# Reading a nanobody interface with ribosomal protein uS8

Target, bacterial small ribosomal subunit protein uS8: MVTDPIGDMLIQIKNAYLARKKTVILPHSKMKEYLAKILKAEGYLSDIHVNGEDPKHDLELHLVYNNSEPALTDLKRKSKPGLRVYVGAGSIPMVVGGMGVAILSTSKGIMTGREAKKLKIGGELLCEVW

Starting nanobody (VHH): QWQLVESGGGLVQAGGSLRLSCTASGFTLSGNNVGWYRQTAGNEREWVAFIDEDDGIYYADSVKGRFTISRDNAKNTVYLQMNSLKPEDTAVYYCATRVLINGTRGTYWGQGTPVTVSS

The site centers on a glycine-rich target loop, M94 to G100, which offers methionine side chains and exposed backbone. Beside it lie the target's acidic E42 and a basic helix bearing R114, K117 and K118. At the start, binder residues Y37, W47, F50, Y58, A96 and R98 surround the loop, while binder R105 pairs with target E42 and binder E53 faces the helix.

All structures and binding outcomes here are computed predictions, not measurements. Each round compares a variant with the best design so far. Residues are numbered sequentially along each chain, not by an antibody scheme.

## Round 1. What does R105Y + T107W do in CDR3?

The pair comes out far behind the start in the prediction and is dropped. Binder R105 forms a salt bridge with target E42, and T107 grazes target M99. The variant cannot be placed reliably on the target, so its contacts are unknown. Lost charge, added bulk or both could be responsible.

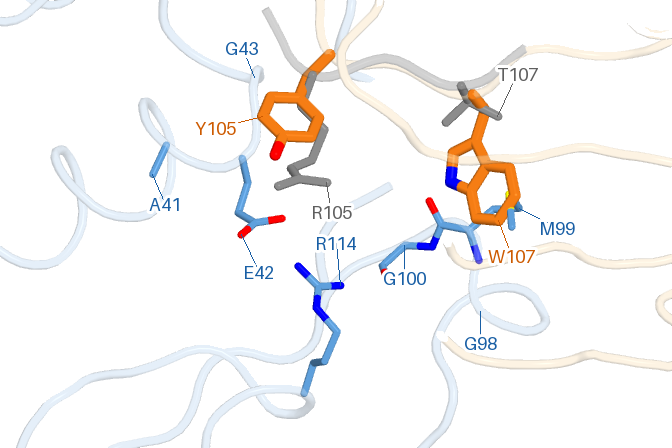
R105Y + T107W is laid onto the earlier pose near target E42, M99 and R114, with old side chains gray, new ones orange and target residues blue. The close-ups each come from a single predicted structure, whose polar contacts are dashed; the description keeps to bonds found in a majority of the models.

## Round 2. How does T104V + T107A fare in CDR3?

It is predicted to bind better and becomes the best design so far. Both swaps remove a hydroxyl group. Binder V104 brushes target G43, where T104 has no lasting contact, and A107 stays at the edge of target M99. That methionine gains packing from binder W109 and a backbone hydrogen bond from binder R98. The smaller alanine may let its neighbors settle closer, but neither swap is tested alone.

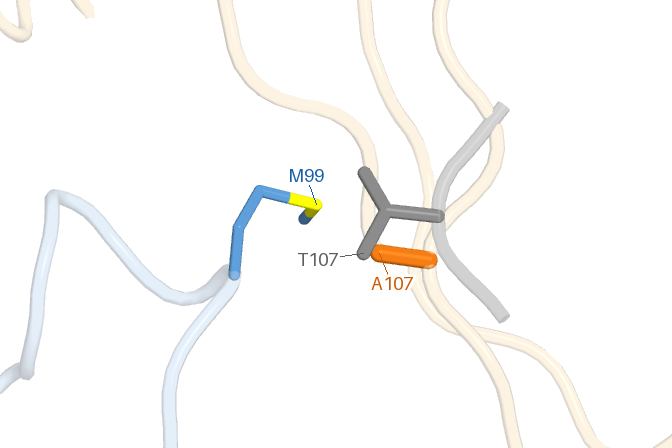
T107A is shown beside target M99.

## Round 3. What follows from A107L in CDR3?

The predicted effect is negative, so A107 stays. Leucine rests more fully against target M99 than alanine does, and binder R105 gains contacts with target Y44 and M99. However, binder R98 lets go of target Y44, and binder Y58 loses its hydrogen bond to target K117. The extra bulk seems to disturb the surrounding interface.

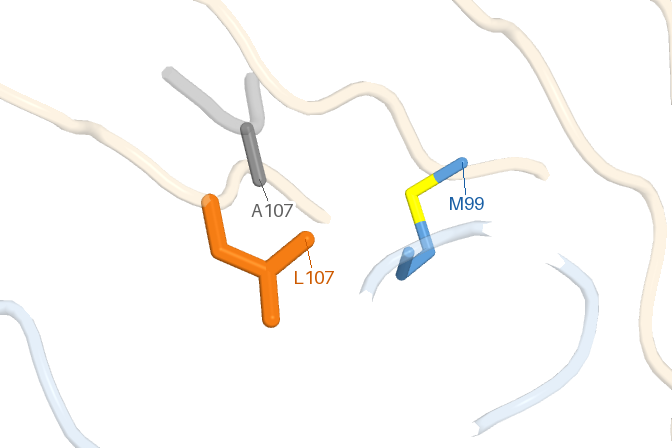
A107L is shown beside target M99.

## Round 4. What happens with G56E in CDR2?

This swap is predicted to stabilize the complex and is carried forward. Glycine makes no lasting contact here, whereas glutamate reaches target K117 and forms a salt bridge. An acid at an unused position facing the basic helix is a plausible source of the gain.

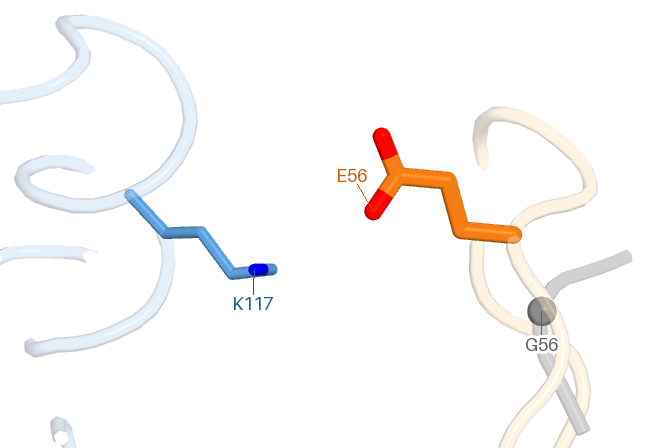
G56E appears with target K117.

## Round 5. How does F50W in CDR2 compare?

It comes out behind in the prediction, and F50 stays. Phenylalanine lies against target M94 and G98, and the larger tryptophan also covers target G97 and M99. Binder Y37 gains a hydrogen bond to the target V96 backbone but stops packing against target G97, while binder A107 loses its packing with target M99. The bigger ring may gain contact at its neighbors' expense.

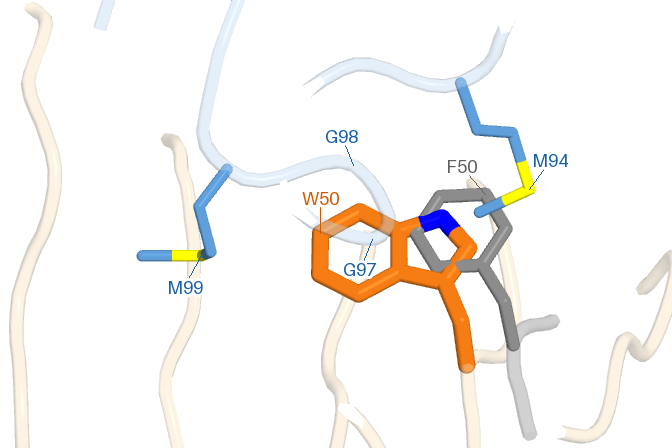
F50W appears with target M94, G97, G98 and M99.

## Round 6. What does E53D do in CDR2?

The variant is predicted to bind far worse, so E53 stays. Glutamate forms a salt bridge with target R114. Aspartate, one carbon shorter, pairs with both target R114 and K118, and binder F50 gains packing against target M99. These contacts do not explain the large drop.

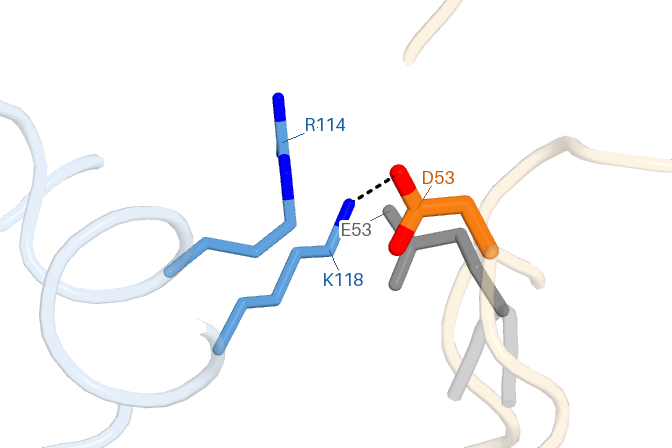
E53D is drawn with target R114 and K118.

## Round 7. What is the effect of N33D in CDR1?

It is predicted to destabilize the complex and is not kept. Asparagine only skims target M99, while aspartate forms a salt bridge with target R114, and binder E53 adds one with target K118. The new pairings look favorable, so the contacts leave this result unexplained.

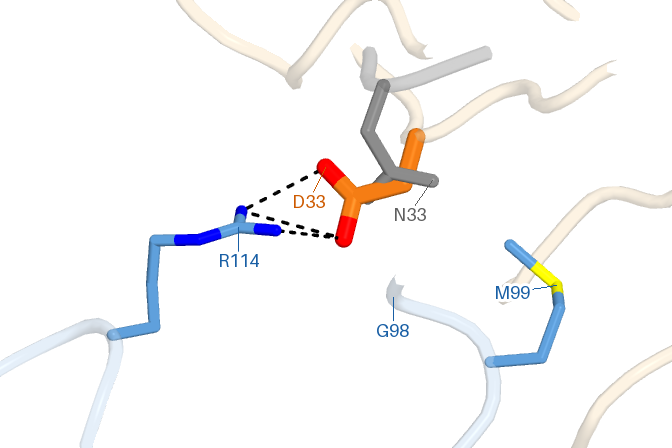
N33D is drawn with target G98, M99 and R114.

## Round 8. How does R98Y fare in CDR3?

The predicted effect is strongly negative, and R98 stays. Arginine forms a salt bridge with target E42, hydrogen bonds to the backbone of target E42 and M99, and lies against target Y44, M99 and V101. Tyrosine keeps only the M99 packing, and binder E56 loses its bridge to target K117. Some contacts form elsewhere, but a rigid, neutral ring apparently cannot replace a long side chain that combines charge, hydrogen bonding and packing.

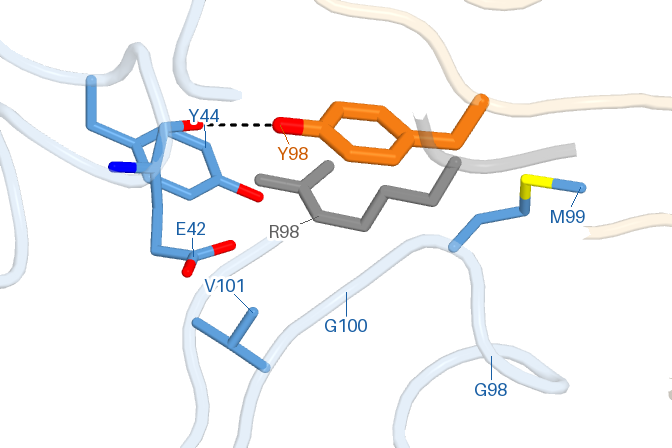
R98Y is shown among target E42, Y44, M99 and V101.

## Round 9. What does the CDR3 swap R105Y do alone?

It comes out far behind in the prediction, so R105 stays. Both side chains lie against target E42, but tyrosine offers that acid no positive charge. The bridge from binder E56 to target K117 also disappears. Arginine's charge seems valuable here, even with the positive target R114 nearby.

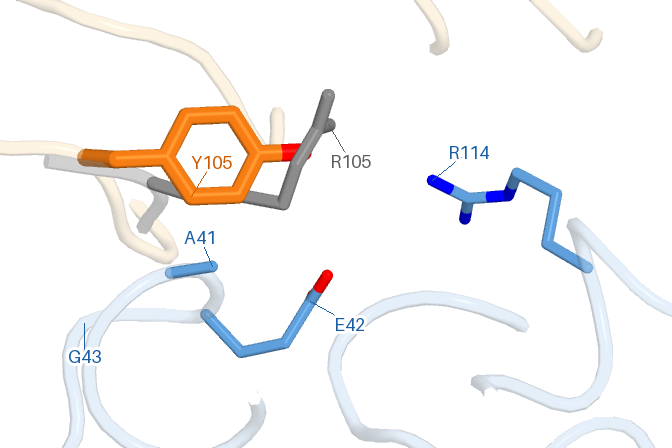
R105Y is shown near target A41, E42, G43 and R114.

## Round 10. What happens with N33T + R105S, in CDR1 and CDR3?

The pair is predicted to bind far worse and is dropped. Binder T33 packs against target G98 and M99, a loop that N33 hardly reaches. Binder S105 still touches target E42, and its backbone hydrogen bonds to that of target A41 and G43, but binder W47 loses target M94. Losing the charge at 105 would fit round 9 as a cause, although the two swaps cannot be separated.

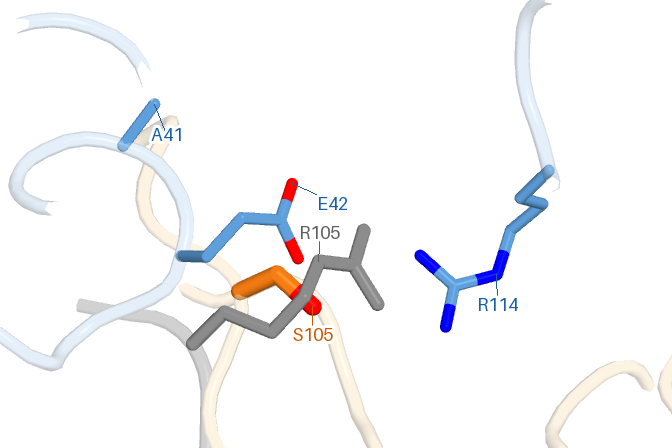
R105S is shown near target A41, E42 and R114.

## Round 11. How does V104R in CDR3 compare?

It comes out ahead in the prediction and joins the best design so far. Valine has no persistent partner, while arginine hydrogen bonds to target N66. Binder E53 also gains packing against target R114. A long polar side chain probably suits this edge of the site because it can reach a partner that valine cannot.

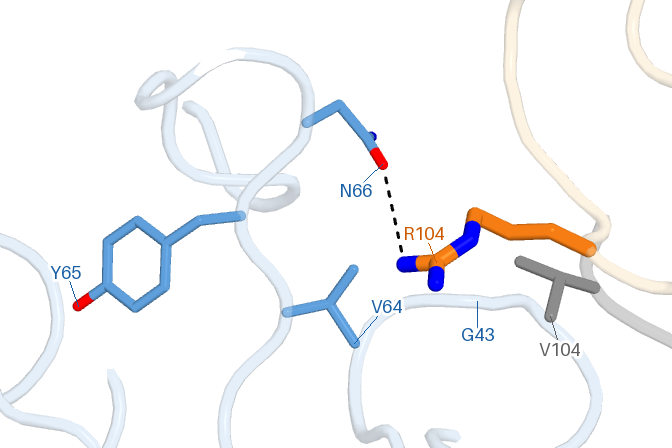
V104R appears with target G43, Y65 and N66.

## Round 12. What does N33D + F50L + V99A + L100T do across the CDRs?

The predicted effect is positive, and all four swaps are carried forward. Binder D33 trades a glancing touch on target M99 for a salt bridge with target R114. The smaller L50 keeps target M94 but gives up target G98. Binder positions 99 and 100 have no lasting contact before or after.

Elsewhere, binder Y37 gains a hydrogen bond to the target V96 backbone and binder R105 a salt bridge with target E42, while binder R98 leaves target Y44. No single swap can take the credit, particularly as N33D alone falls behind in round 7.

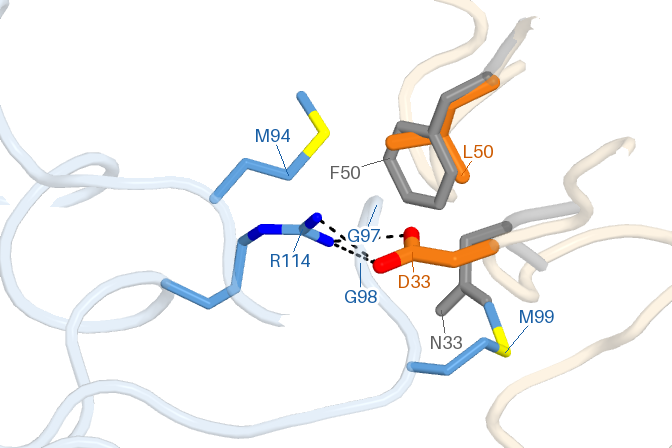
F50L and N33D appear with target M94, G98, M99 and R114.

## Round 13. What does E53D in CDR2 do in this background?

The prediction is about level, and E53 stays. Either acid pairs with target R114 and K118. Binder D52 and D54 gain bridges to target R114 as binder D33 loses its own, and binder L50 slips off target M94. Neighboring acids may compensate for one another here. The contrast with round 6 suggests that this swap's effect depends on the surrounding sequence.

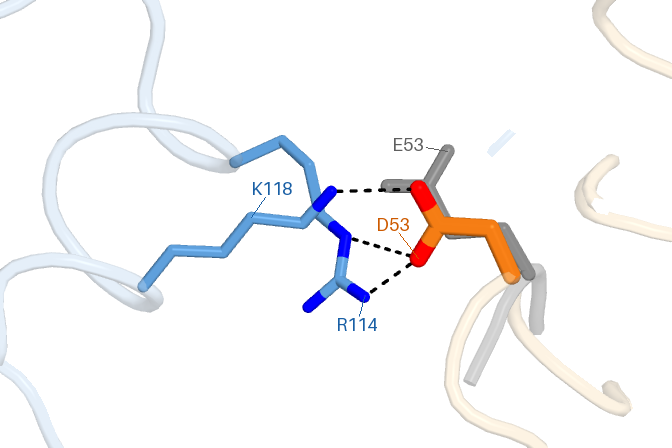
E53D is drawn with target R114 and K118.

## Round 14. What follows from D54E in CDR2?

Predicted binding is essentially unchanged, so D54 stays. Both acids make only faint contact with target K118. The swap preserves the charge and the extra length finds no new partner, which fits a neutral result.

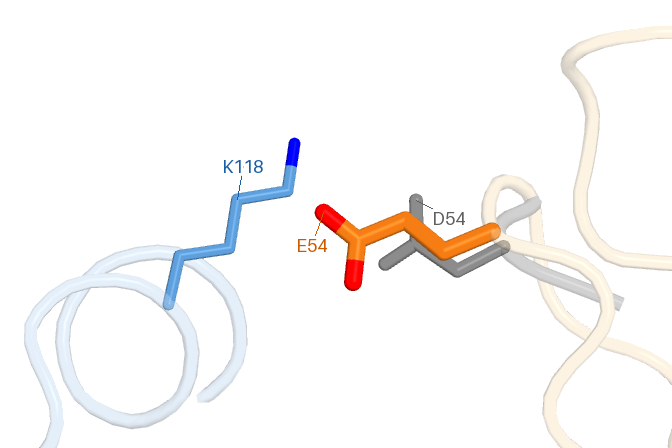
D54E is drawn beside target K118.

## Round 15. How does D33S fare in CDR1?

It comes out about even in the prediction, and D33 stays. Serine gives up the salt bridge with target R114 and only brushes target G98 and M99, while binder R104 adds packing against target N66. The bridge from position 33 therefore appears dispensable.

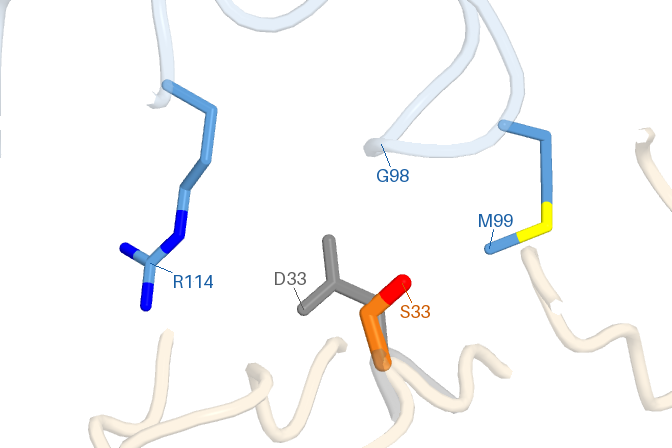
D33S is shown with target G98, M99 and R114.

## Round 16. What happens with D33E + D52F + R98K + R105K across the CDRs?

The set is predicted to destabilize the complex and is dropped. Binder E33 rests on target M99 instead of pairing with target R114. Binder F52 lies against that arginine, which D52 only grazes, and binder D54 and E56 gain bridges to it.

Both lysines keep salt bridges with target E42. However, binder K98 loses target V101, and its backbone partners shift from target E42 and M99 to G98 and G100. Charge alone may not reproduce arginine's fit, but any of the four swaps could contribute.

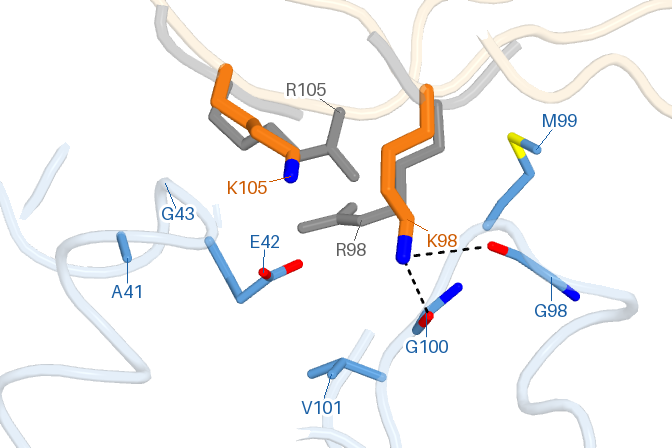
R98K and R105K are shown among target E42, G98, M99, G100 and V101.

## Round 17. What is the effect of A96Y in CDR3?

It is predicted to bind far worse, so A96 stays. Both residues pack against target M99. Tyrosine adds a hydrogen bond to the target G97 backbone, but binder Y37 loses both its hydrogen bond and its packing there. The large ring probably displaces this framework contact.

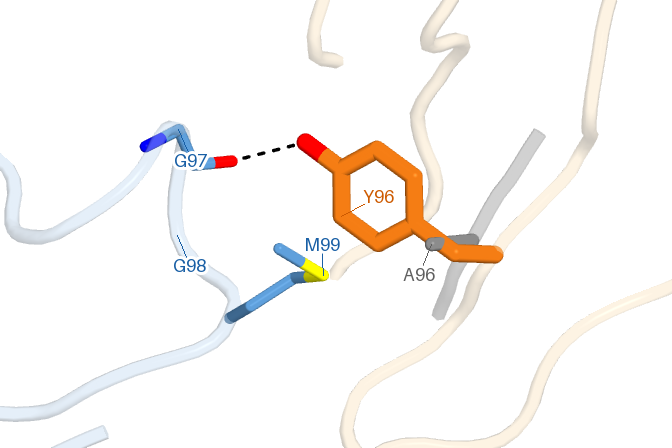
A96Y is shown beside target G97, G98 and M99.

## The overall best design

The round 12 design ranks highest, far ahead of the start in the prediction and with a confidently modelled interface. It carries N33D + F50L + G56E + V99A + L100T + T104R + T107A.

Final sequence: QWQLVESGGGLVQAGGSLRLSCTASGFTLSGNDVGWYRQTAGNEREWVALIDEDDEIYYADSVKGRFTISRDNAKNTVYLQMNSLKPEDTAVYYCATRATINGRRGAYWGQGTPVTVSS

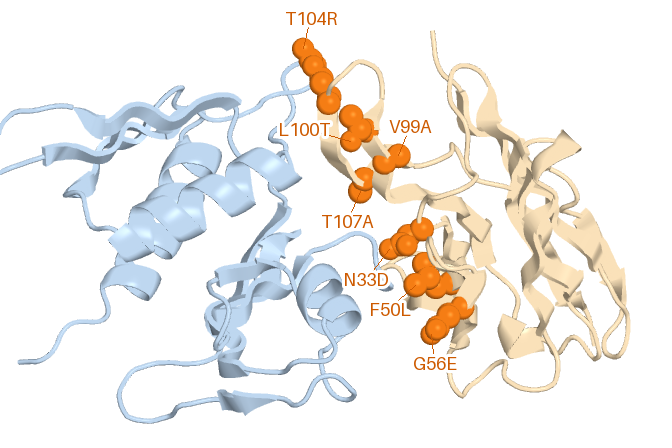
The final complex shows the target in pale blue, the binder in pale orange and the side chains that differ from the start as orange spheres.

## What this target wants from a binder

Around the target's methionine loop, the predictions favor a close, uncrowded fit. Binder Y37 hydrogen bonds to the loop backbone, W47, L50 and Y58 cover target M94, and small alanines at 96 and 107 join W109 around target M99.

Near target E42, they favor arginine at binder positions 98 and 105, with a long hydrogen bond donor at 104 reaching target N66. Toward the basic helix, they favor glutamate at binder 53 and 56, although aspartate is tolerated at 53 in one background and the E56 bridge is not a steady feature of the final interface. Binder positions 33 and 54 allow some variation.

The predictions argue against tryptophan at binder 50, bulky residues at 96 or 107, and neutral replacements at 98 or 105. An added contact is not enough to justify a swap, especially when it costs a neighbor its hold on the target.